# Fitting a minibinder to a DUF6291 domain

A binder for this site has to pair with a β-strand, cover nonpolar side chains on the neighboring helices, and accommodate the lysines and aspartates around them. The target was a DUF6291 domain-containing protein from Holdemanella.

Target sequence: MVDNSKPKTQKIGMVVYFDWIDTLDSLSDKQSSDLMKHILKYGKSLYEGTEIAPPSDPFVKLAFQTMKGQLDRDYQKWLNKCEQNKRNIMKRYNKDESNFDPLNP

Starting minibinder: MSDEEVLYFLRKVKRFKRRAKDKNGDGVRVVIDQENGNTRLRVYIEDDDEVEVEEFEFAALDD

Co-folded model of the target and the binder:
């Protein structure tokens, strides 16, 4: 049986955006640490297909909302590229099977 | 990861932000690598094939 659900990986890549620095600097050291930990855990949870609780601190939770949107978009872009790669492989099979040659119609 | 490790990581990201003002890049690419039960963060500039890699070893994220 072939598992065609979400792609799985042992290496999870994400971008920590420079635009987030001003937000992190506006928080206390503890809140900034908690926020950054949550960013990493949420990014990990997306690629692993697990769910995690939202931050408990209201300021951390509020700050995370914009960052969550960026992480979600990046994950969706990654999924779309995975689907395009699968389609490109299938196009190669279909092209070879059709035996299309414009110089020898 | 301890609070101290996270704050150290954030200082590194600020350093990369300062450097990126003169180069390309919207952020640092962070890789979470779960080998041998350890979580590693690798930091490099996403938009540059000449990757500046700094490797940090932290405690597991969910400790």
């Amino acid at each position: 049986m072939v598992d065609n659900s979400k792609p799985k990986t042992q290496k999870i890549g994400m971008v920590v955006y420079f635009d987030w620095i001003d937000t992190l600097d506006s928080l206390s050291d503890k809140q900034s640490s908690d926020l950054m930990k949550h960013i990493l855990k949420y990014g990990k949870s997306l690629y692993e297909g697990t769910e995690i609780a939202p931050p408990s601190d209201p300021f951390v939770k509020l700050a995370f909302q914009t960052m969550k949107g960026q992480l979600d978009r990046d994950y969706q872009k990654w999924l779309n590229k995975c689907e395009q790669n699968k389609r490109n492989i299938m196009k190669r099979y279909n092209k070879d099977e059709s035996n299309f040659d414009p110089l020898n119609p | 990861m301890s609070d101290e490790e996270v704050l150290y990581f954030l200082r590194k990201v600020k350093r990369f932000k300062r450097r990126a003002k003169d180069k390309n890049g919207d952020g640092v690419r962070v890789v979470i690598d779960q080998e041998n039960g350890n979580t590693r963060l690798r930091v490099y500039i996403e938009d540059d094939d000449e990757v500046e890699v700094e490797e940090f070893e932290f405690a597991a994220l969910d400790d």

The binder's first helix lay against the target's helices, while its first strand paired with the target's backbone around Met14 and Val16. All structures and binding effects here came from computational prediction, not experiment. Each mutant was compared with the parent, the best design up to then. Replacements always refer to the binder.

## 1. Q34E and V53E

This pair was predicted to boost binding and became the parent. On the first strand, Gln34 had made a backbone hydrogen bond with target Gln10; Glu34 instead formed a salt bridge with target Lys44. Loop position 53 made no steady contact before or after, so the new charge pair was the likelier cause, though it was not isolated.

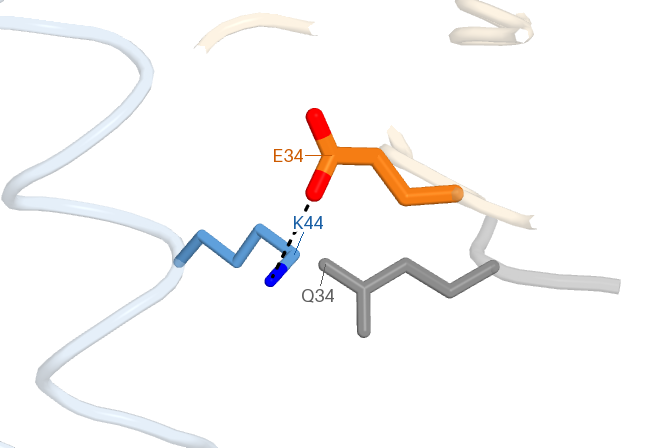
Q34E beside target Lys44, with the old side chain gray, the new one orange and target residues blue. The close-ups each come from a single predicted structure, whose polar contacts are dashed; the text follows the consensus of the predictions, so the two can differ.

## 2. K14Y, K17E and V30S

The mutant scored far below the parent, with no reliable placement on the target. In the helix, Lys14 had paired with target Asp25, and Lys17 had rested on target Phe18 and Ile21. Strand residue Val30 had covered target Val16. Losing complementary charge and nonpolar surface together may have been too costly.

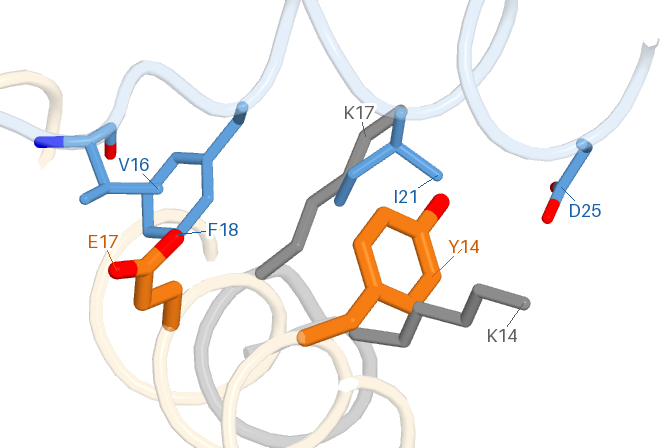
K14Y and K17E overlaid on the parent's pose, near target Phe18, Ile21 and Asp25.

## 3. D26R and V30L

The modelled interaction got much weaker. Arg26, in the loop before the strand, kept its backbone hydrogen bond to target Phe18 but lost Asp26's contact with target Tyr17. Leu30 added target Met14 to its contacts, while binder Ile32 left target Leu40. The longer leucine may have disturbed neighboring packing.

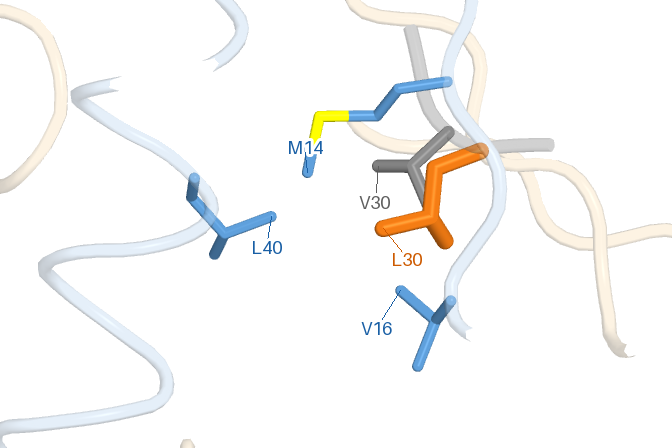
V30L among target Met14, Val16 and Leu40.

## 4. D3T and G27Y

These replacements were computed to be strongly unfavorable, leaving no trustworthy pose. Helix residue Asp3 had formed a salt bridge with target Lys30, which threonine cannot do. Gly27 had only grazed the target's strand, where a bulky ring might obstruct pairing. Either could have been responsible.

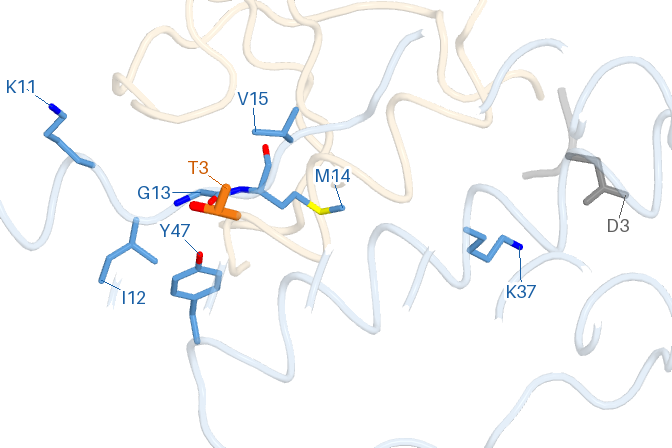
D3T overlaid on the parent's pose, with target residues including Lys11, Met14, Lys37 and Tyr47.

## 5. D3E, D26M and V31D

The mutant scored above the parent and replaced it. Glu3 lay against target Lys30 and Ser33, giving up Asp3's salt bridge and hydrogen bond but escaping the like charge of target Asp34. Met26 preserved the loop's contacts. On the strand, Asp31 reached target Lys11, whereas valine had hardly met the target. Binder Phe9 and Ile32 also gained target Leu40 and Met14, respectively. No single replacement could be credited.

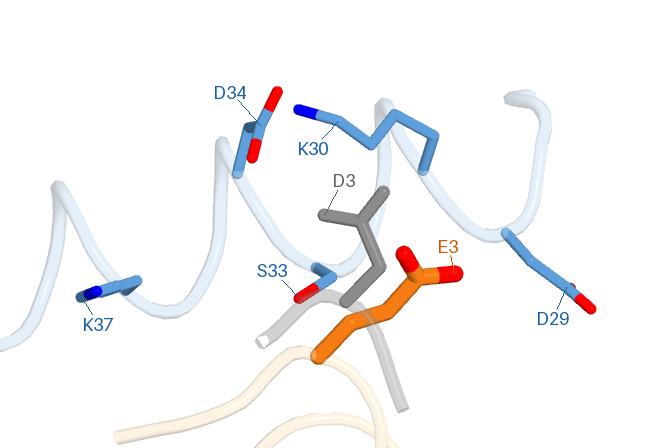
D3E near target Lys30, Ser33 and Asp34.

## 6. L10M and K17E

Together these helix replacements were predicted to diminish binding. Met10 extended Leu10's contact with target Leu24 to Ser32 and Met36. However, Glu17 lost target Ile21, and binder Val13 left target Phe18. Glutamate may suit this patch poorly, since it lacks lysine's long hydrocarbon stem and target Asp22 lies nearby.

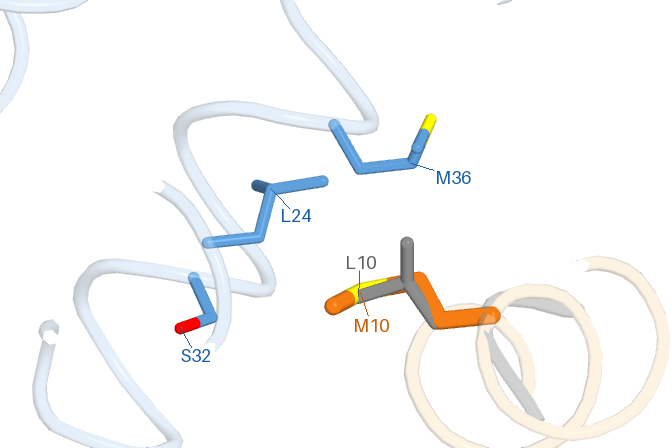
L10M beside target Leu24, Ser32 and Met36.

## 7. D33E

Predicted binding was essentially unchanged, and the parent was kept. Neither acid at this strand position contacted the target steadily, so an extra methylene presumably had little to affect.

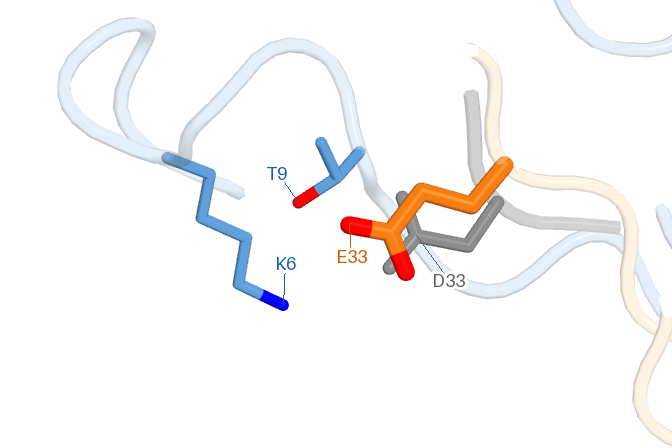
D33E with target Lys6 and Thr9.

## 8. F16L, M26P and D62N

This combination scored below the parent. In the helix, Leu16 only brushed target Phe18, which Phe16 had packed against, and binder Val13 lost that ring too. Pro26 retained methionine's contacts, while tail position 62 remained marginal to target Lys41. Thinner cover over Phe18 was one possible explanation.

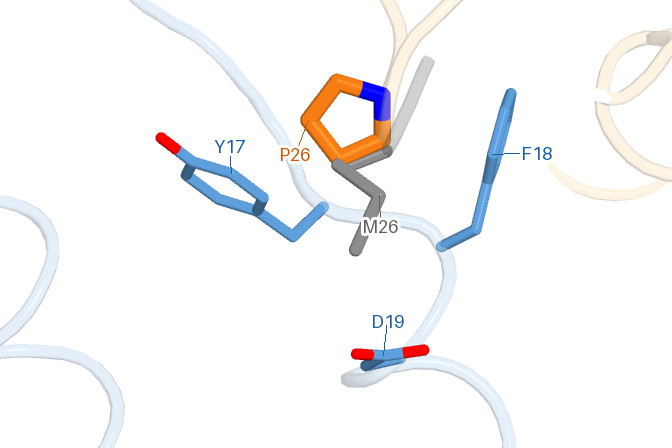
M26P beside target Tyr17, Phe18 and Asp19.

## 9. V13A and L61Y

The modelled interaction weakened sharply, and the binder could not be placed with confidence. Helix residue Val13 had touched target Phe18, and tail residue Leu61 had rested on target Leu40 and Lys41. Alanine may have left a gap, or tyrosine may have been too large.

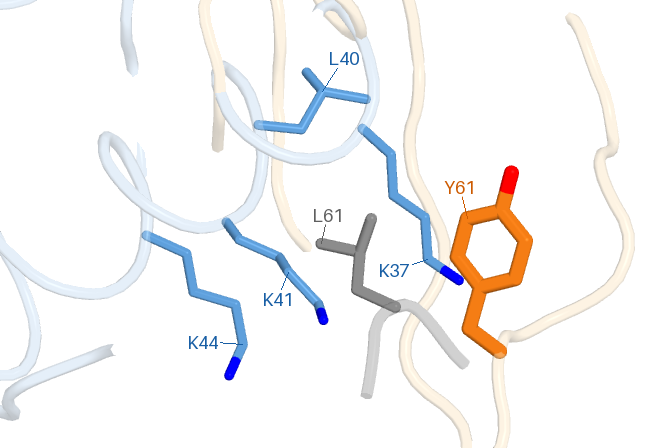
L61Y overlaid on the parent's pose, near target Lys37, Leu40, Lys41 and Lys44.

## 10. K17R, V30L and D33E

The trio was computed to be unfavorable. Arg17 kept lysine's packing and added a salt bridge to target Asp22, Leu30 reached target Met14, and Glu33 touched target Lys11. Yet binder Val13 and Phe16 left target Phe18, and Phe9 left target Leu40. The new contacts apparently did not repay that lost packing.

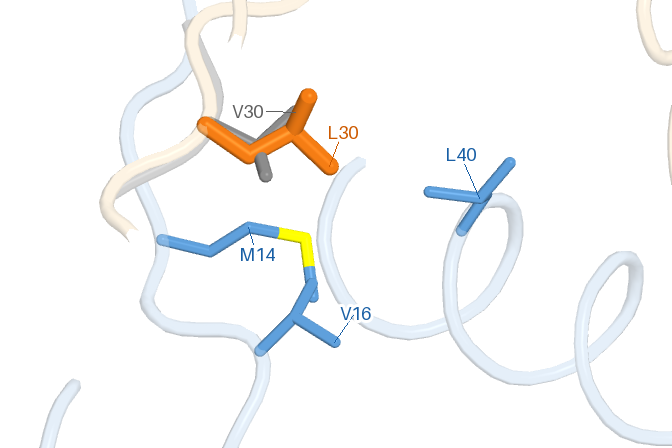
V30L with target Met14, Val16 and Leu40.

## 11. V30L and N36D

Predicted binding declined. Loop position 36 had no steady target contact in either form, which pointed toward position 30. Leu30 spread from target Val16 to Met14 and Leu40, while binder Phe9 lost Leu40, suggesting that leucine competed for space already well used.

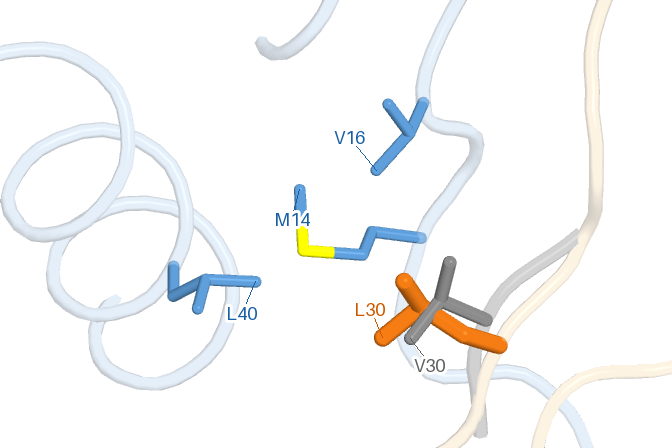
V30L next to target Met14, Val16 and Leu40.

## 12. K17R, G27S and V30L

The mutant fell far below the parent in predicted binding. Arg17 again paired with target Asp22, but the binder shifted. Leu30's backbone hydrogen bond moved from target Met14 to Ile12, and Ser27 grazed target Met14 and Val15. Added bulk at these strand positions may have pushed the pairing out of register.

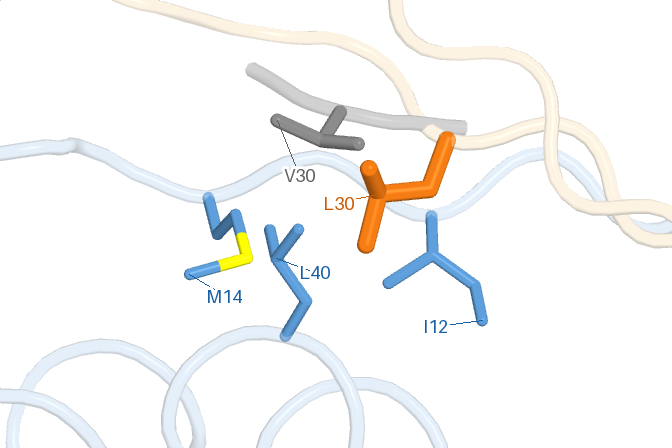
V30L near target Ile12, Met14 and Leu40, with the parent laid onto the new pose.

## 13. V13L and M26V

This mutant scored level with the parent and was not adopted. Leu13 added target Val16 and Ile21 to its Phe18 contact, and Val26 preserved the loop's interactions. Meanwhile, binder Phe9 left target Leu40, and Glu3 approached the like-charged target Asp29. Gains and losses may have cancelled.

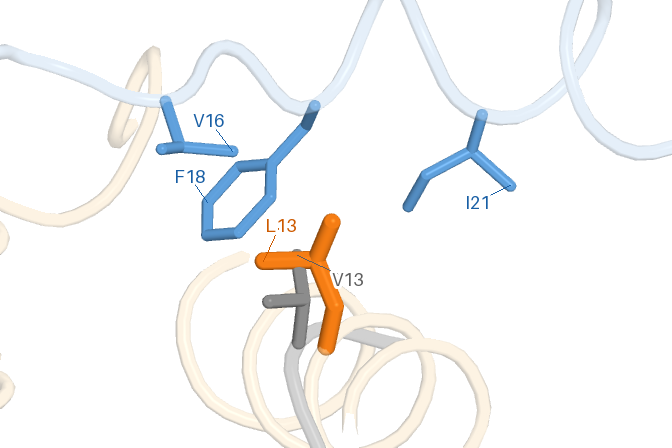
V13L among target Val16, Phe18 and Ile21.

## 14. M26N, V30L and I32M

These replacements were predicted to diminish binding greatly. Asn26 maintained the loop's contacts. On the strand, Met32 exchanged target Lys44 for Ile12, Leu30 again reached target Met14, and binder Phe9 again lost target Leu40. Replacing adjacent inward-facing, β-branched residues plausibly spoiled the fit.

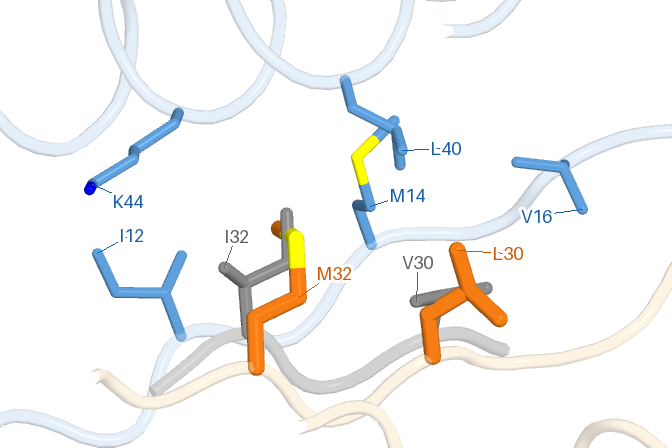
I32M and V30L with target Ile12, Met14, Val16, Leu40 and Lys44.

## 15. E34D

The modelled interaction held about steady, so Glu34 stayed. In this parent, Glu34 simply lay against target Lys44. Asp34 formed a salt bridge with it but also neared target Glu48, so repulsion may have offset attraction.

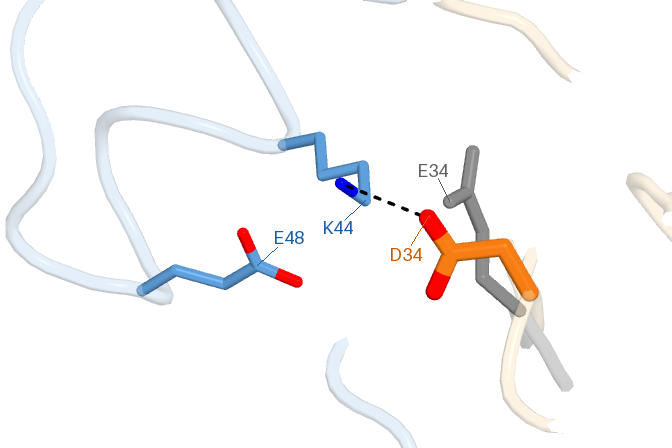
E34D with target Lys44 and Glu48.

## 16. F9W

This helix replacement was computed to be unfavorable. Trp9 touched target Met36 and Leu40, as phenylalanine had. Farther along, binder Val13 lost target Phe18, and Lys17 lost target Ile21 while pairing with Asp22. The larger ring may have nudged the helix out of place.

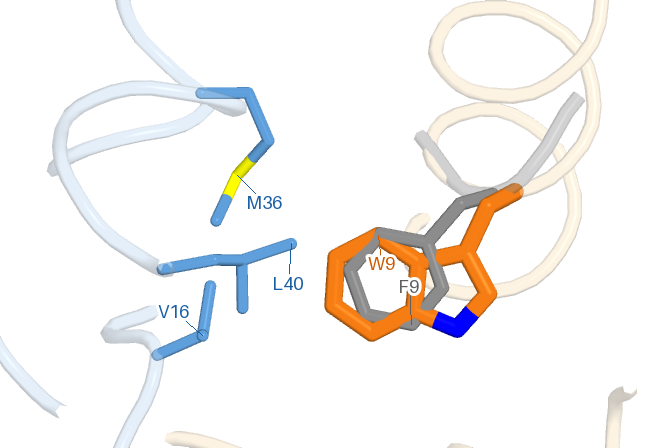
F9W near target Val16, Met36 and Leu40.

## 17. M26P

Alone, proline was predicted to boost binding, and it was carried forward. Like methionine, it touched target Tyr17 and made a backbone hydrogen bond with target Phe18. Binder Asp63 gained a salt bridge to target Lys37, while Phe16 left Phe18. The local contacts did not explain the gain, though proline may have stiffened the loop. Mutant 8's decline therefore probably involved its other replacements.

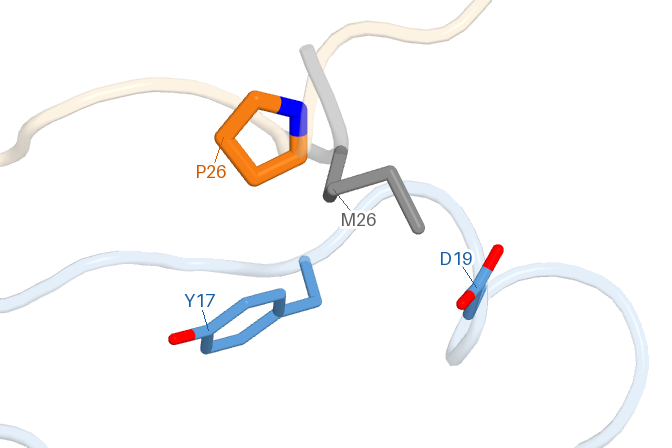
M26P beside target Tyr17 and Asp19.

## What the target wanted

Mutant 17 was the best design overall, with predicted binding far above the start. It carried D3E, D26P, V31D, Q34E and V53E.

Final sequence: MSEEEVLYFLRKVKRFKRRAKDKNGPGVRVDIDEENGNTRLRVYIEDDDEVEEEEFEFAALDD

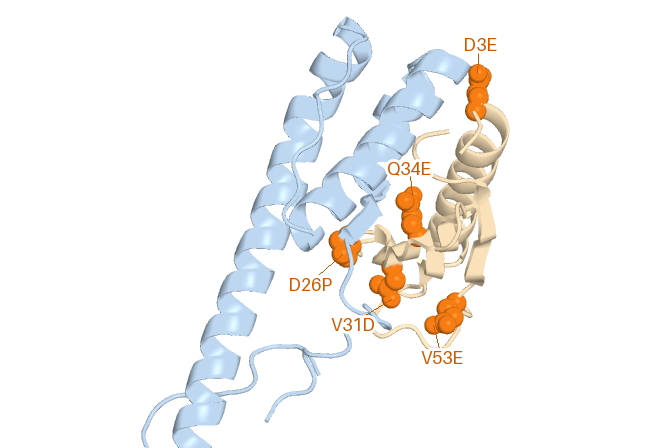
The final complex, with the target pale blue, the binder pale orange and side chains that differ from the start as orange spheres.

The predictions favored backbone pairing from binder Pro26, Val28 and Val30 to target Phe18, Val16 and Met14, with rigid proline at 26 and β-branched side chains at 30 and 32. Moderately sized nonpolar residues carried the packing: binder Phe9, Ile32 and Leu61 around target Leu40, Val6 on Met36, Leu10 on Leu24, and Val13 on Phe18.

Around that core, the favored designs kept binder Lys14 and Lys17 over target Ile21, with Lys14 paired to Asp25. Acids at binder positions 3, 34, 62 and 63 faced target Lys30, Lys44, Lys41 and Lys37, respectively.

The predictions argued against tryptophan at binder position 9 and, less directly because they never came alone, against leucine at 30, glutamate at 17 and any side chain in place of Gly27. Extra contacts from a larger residue often came at the expense of its neighbors' packing.